Scientist: The target is a bacterial CENP-V/GFA domain-containing protein: MSELSVAKGSCLCGAVKVSTASMNPHVAACHCSMCRKWGGGALLGVECNDGVSFEGEENIRVYQSSEWAERGFCNKCGSHLFYRLKQNNHYYIPVGIFEEKENLVFDLQVFIEEKPRYYSFANETKNMTGEELFAMFTSSSEN

The starting minibinder is: GKLTLLLQILKEMIKIAEVNGMSSTHEFFAGGLLDKYKNKSDEELEKILEKFKKRYEKIAKKNAKRKKNQ

All structures and binding effects here are computed, and would need experiments to confirm them.

What does L10F+T25I+G31L do?

Colleague: It is predicted to weaken binding. In the template, our best design so far, Leu10 in helix 1 rests against target Trp68 and Gln87. In helix 2, Thr25 hydrogen-bonds to target Glu47, and Gly31's backbone to Trp68. The variant has no reliable placement, so the contacts cannot single out a culprit.

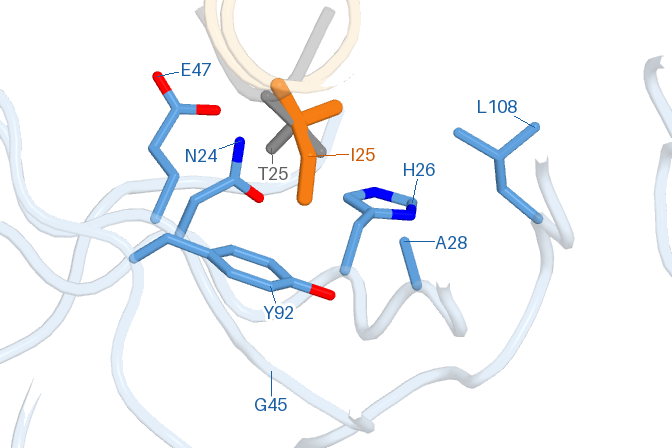
T25I near target Glu47 and Tyr92, with the old side chain gray, the new one orange and target residues blue. Here and below, any dashes link polar atoms that lie close in one sampled model; the text counts only contacts that most of the models share.

Scientist: What about T25R?

Colleague: Predicted affinity is essentially unchanged. Arginine keeps the backbone hydrogen bond to target Glu47 but loses threonine's other one, while reaching target Leu108 and forming a salt bridge with Asp107. These changes may offset each other.

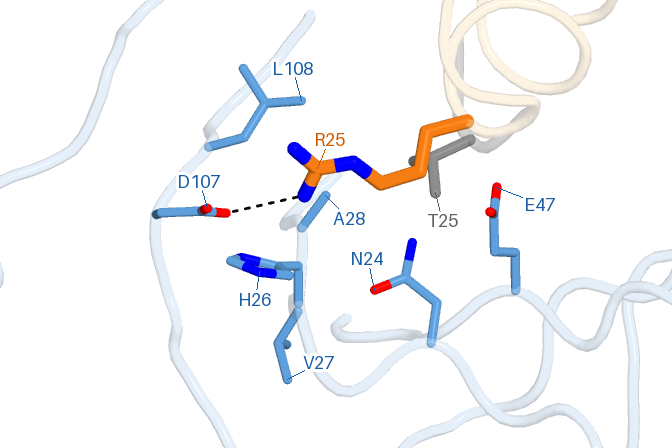
T25R with target Glu47, Asp107 and Leu108.

Scientist: And L10R+L33W?

Colleague: That variant is far inferior by the score, and its position on the target is uncertain. The template's Leu33, in helix 2, nestles among target Phe111, Gly130, Leu133 and Phe134. Tryptophan may crowd that patch, or arginine's charge may suit Leu10's site poorly.

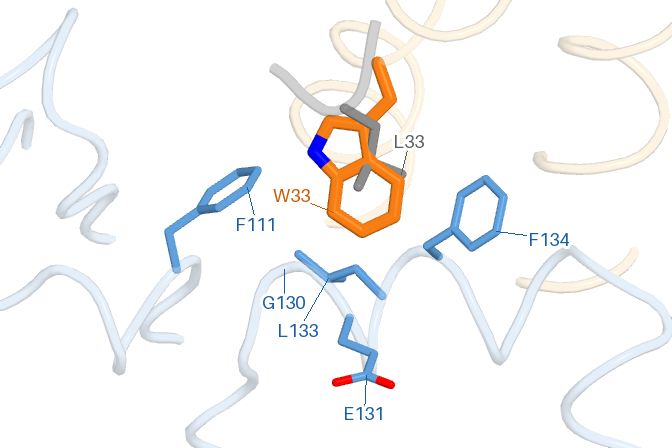
L33W with target Phe111, Gly130, Leu133 and Phe134.

Scientist: How does L33V+K38R+F52Q fare?

Colleague: It is about level by the score. Val33 retains only target Phe111 and Phe134, and Gln52 in helix 3 gives up Phe134 and Phe137, keeping Thr138. Meanwhile, Arg38 in helix 2 adds a salt bridge to target Glu67, and binder Arg55 hydrogen-bonds to target Met136's backbone. Polar gains may compensate for lost packing.

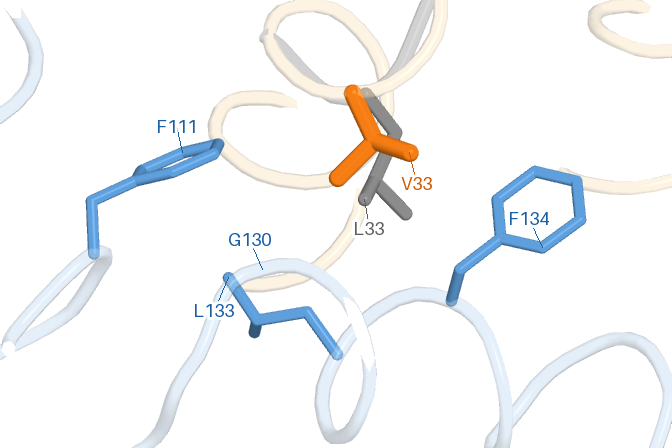
L33V with target Phe111 and Phe134.

Scientist: What happens with S24P+H26Y+K62E?

Colleague: Predicted affinity increases, making this the template. Early in helix 2, binder His26 touched only target Met136; the larger tyrosine also covers Leu108, Met128 and Leu133, plausibly burying more hydrophobic surface. Pro24 stays against target Glu47 but loses serine's hydrogen bonds to it and Asn49. Position 62, in helix 3, has no lasting contact either way. This variant cannot separate their contributions.

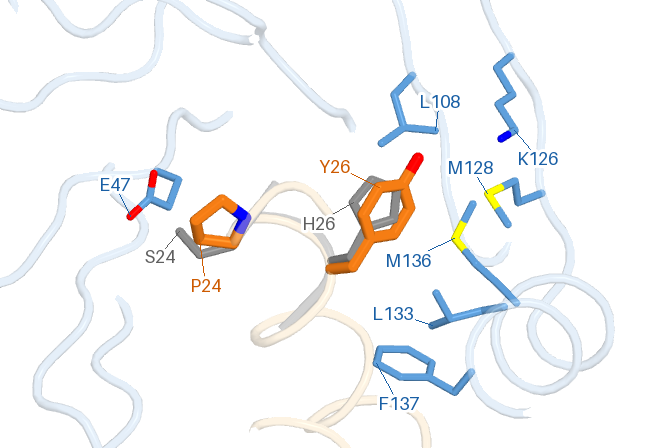
H26Y and S24P with target Glu47, Leu108, Met128, Leu133 and Met136.

Scientist: And L33F?

Colleague: It is predicted to weaken binding greatly. Phe33 loses target Phe111, while binder Ile14 and Phe29 lose target Leu85 and Tyr92, respectively. A rigid ring may fit badly enough to disturb packing elsewhere, consistent with the earlier variants containing tryptophan and valine.

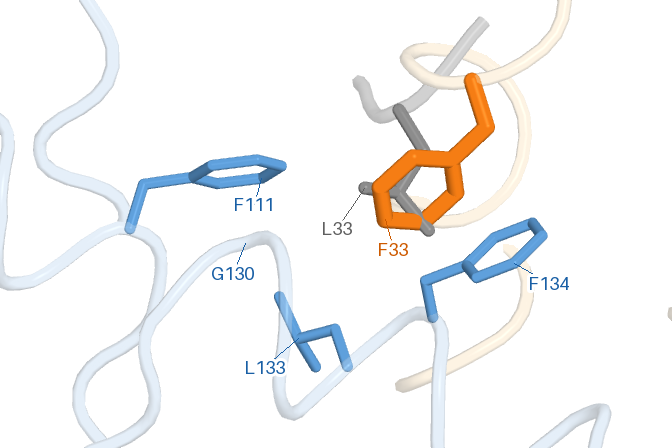
L33F with target Phe111, Gly130, Leu133 and Phe134.

Scientist: What does G31P do?

Colleague: Predicted affinity decreases sharply, and no dependable bound arrangement emerges. Proline lacks an amide hydrogen and tends to distort helices, so it could disrupt both helix 2 and the backbone hydrogen bond to target Trp68.

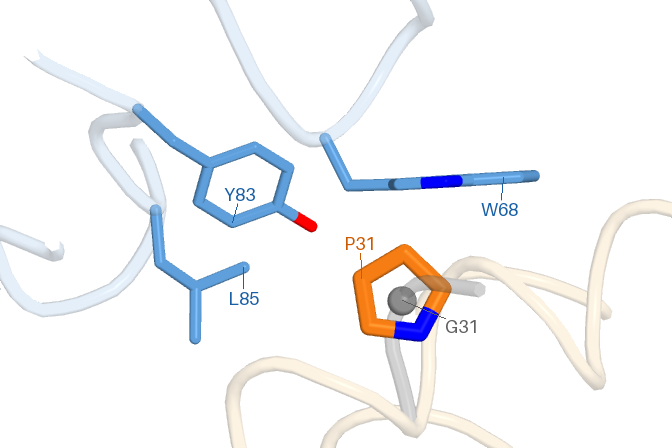
G31P with target Trp68, Tyr83 and Leu85.

Scientist: What about T25R+D35E?

Colleague: This pair is predicted to strengthen binding and becomes the template. Thr25 was by now only grazing the target. Arg25 hydrogen-bonds to the backbone of target His26 and Val27, touches Leu108 and pairs with Asp107. In helix 2, the longer Glu35 keeps aspartate's contact with target Met34 and reaches Trp68. T25R alone was neutral, but on a different template, so credit remains unassigned.

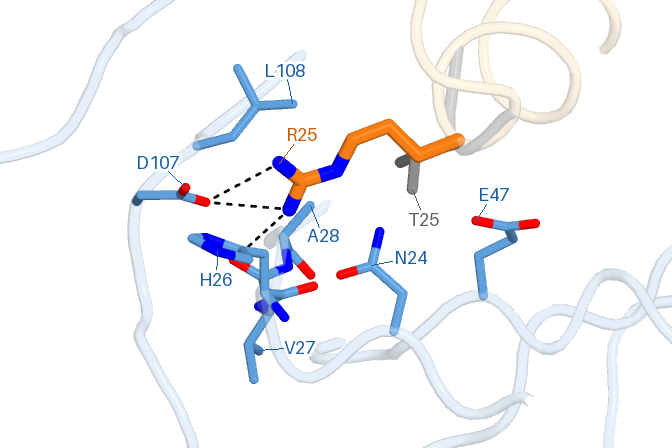
T25R with target His26, Val27, Asp107 and Leu108.

Scientist: How does I14N compare?

Colleague: It is inferior by the score. Ile14 in helix 1 only brushes target Gln87 and Asn88; asparagine brushes just Gln87. Binder Leu10 loses Gln87, although binder Glu27 gains packing against target Leu85 and His90. Such faint contacts explain little, but asparagine may support the helix less well.

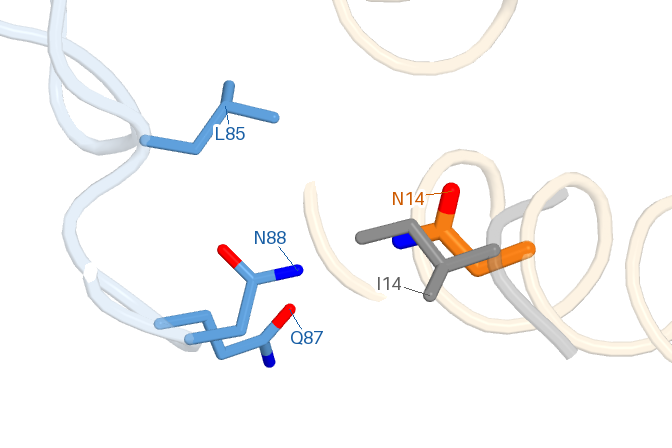
I14N with target Leu85, Gln87 and Asn88.

Scientist: And M13V?

Colleague: Predicted affinity decreases. Both side chains reach target Phe137 from helix 1, and binder Ile48 even gains target Phe134, so the contacts don't explain it. Flexible methionine may fit the ring better than short, branched valine.

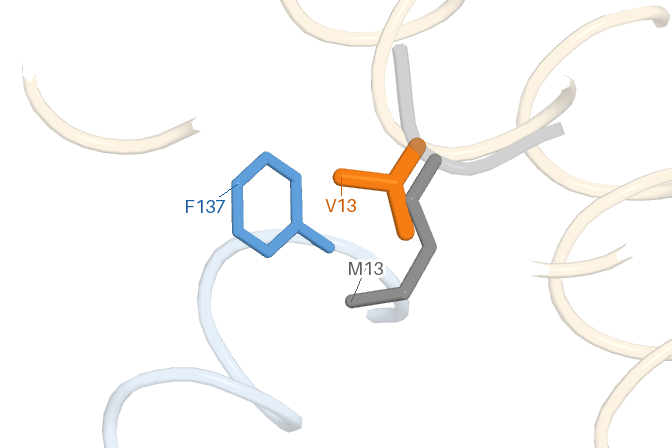
M13V with target Phe137.

Scientist: What comes of G31A?

Colleague: It is superior by the score and joins the template. The backbone hydrogen bond to target Trp68 persists, and binder Glu35 gains one to target Ser66. Alanine probably steadies the helix better than glycine, without proline's distortion or leucine's bulk.

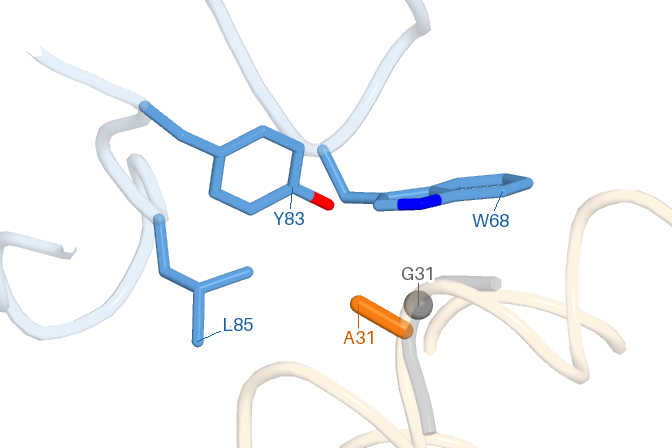
G31A with target Trp68, Tyr83 and Leu85.

Scientist: What about K38H?

Colleague: Predicted binding hardly changes. Lysine lay against target Trp68, whereas histidine makes no persistent contact. Binder Ile14 replaces Leu10 against target Gln87, and binder Lys51 gains target Phe134. Lysine's contact appears dispensable.

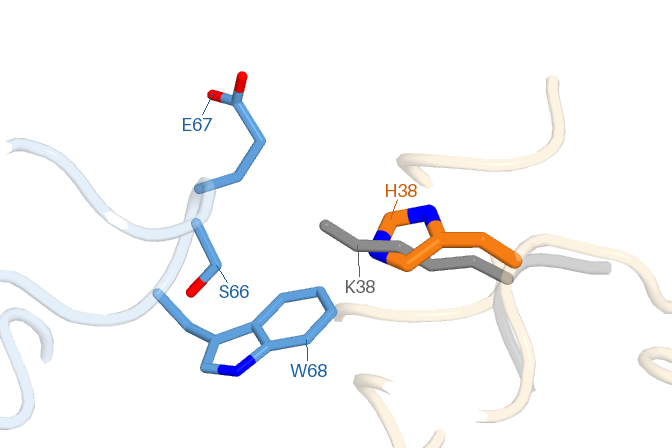
K38H with target Ser66, Glu67 and Trp68.

Scientist: And E27V?

Colleague: The score puts it roughly even with the template. Glu27 in helix 2 hydrogen-bonds to target Asn88 and His90, while valine merely skims Leu85 and Asn88. Binder Tyr26 also loses target Leu133, and Glu35 its bond to target Ser66. Perhaps these hydrogen bonds offer little over bonding to water.

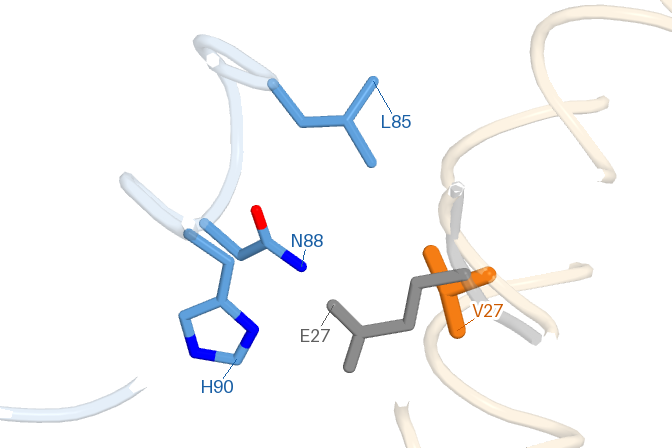
E27V with target Leu85, Asn88 and His90.

Scientist: How does L34V fare?

Colleague: The swap is predicted to strengthen binding and is carried forward. Like leucine, valine meets target Trp68 from helix 2. Binder Lys51 gains target Phe134 as Tyr37 loses it, and binder Leu10 leaves target Gln87. The smaller side chain may let the helices settle differently, but the contacts give no clear reason.

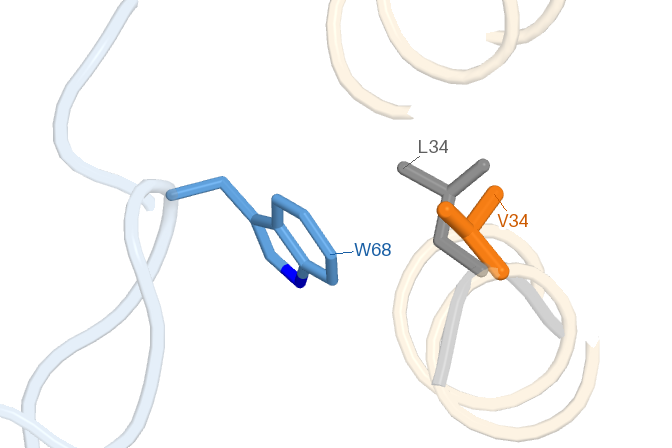
L34V with target Trp68.

Scientist: What does E46K do?

Colleague: Predicted affinity stays about the same. Neither residue at this helix 3 position engages the target steadily, which probably explains why reversing the charge matters little.

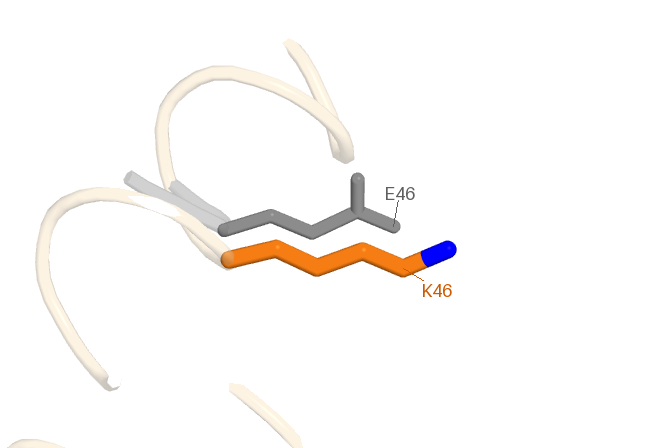
E46K, with no target residue close enough to be drawn.

Scientist: And P24S?

Colleague: It is comparable by the score, so Pro24 stays. Serine trades proline's packing against target Glu47 for hydrogen bonds to Glu47 and Asn49, while binder Lys51 loses target Phe134. This suggests the earlier three-swap gain owed little to proline, leaving H26Y the likeliest contributor, though it was never isolated.

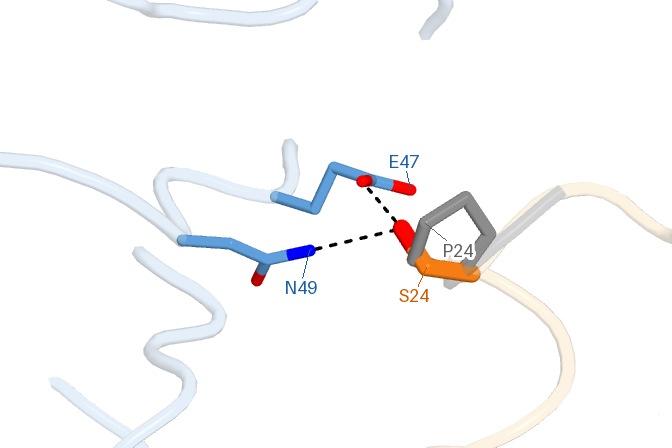
P24S with target Glu47 and Asn49.

Scientist: Which design is best overall?

Colleague: The one carrying S24P+T25R+H26Y+G31A+L34V+D35E+K62E, with a confidently modelled interface and predicted binding far stronger than at the start: GKLTLLLQILKEMIKIAEVNGMSPRYEFFAAGLVEKYKNKSDEELEKILEKFKKRYEKIAKENAKRKKNQ

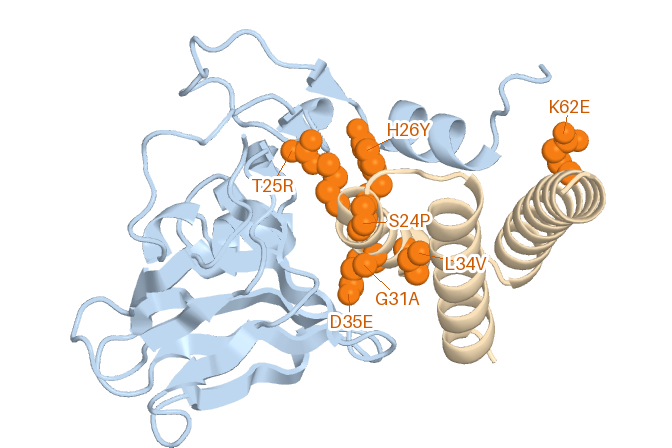
The final complex, with the target pale blue, the binder pale orange and side chains that differ from the start as orange spheres.

Scientist: So what does this target want from a binder?

Colleague: The predictions favor broad hydrophobic coverage, centered on helix 2. Binder Tyr26, Phe29 and Leu33 cover the patch containing target Leu108, Phe111, Leu133 and Phe134, with Met13 and Phe52 against target Phe137. Binder Phe28 meets target Tyr83 and Tyr92, while helix 1 leucines and Val34 surround target Trp68. Several of these binder positions were never varied, so their importance is inferred from contacts.

The preferred side chains are aliphatic at binder position 33, alanine at 31, valine at 34, methionine at 13 and isoleucine at 14. Long polar residues appear useful together: Arg25 toward target Asp107, and Glu35 toward target Ser66 and Trp68. Binder positions 24, 27, 38 and 46 tolerate the swaps tried. The predictions argue against aromatic rings at 33, proline at 31, valine at 13 and asparagine at 14.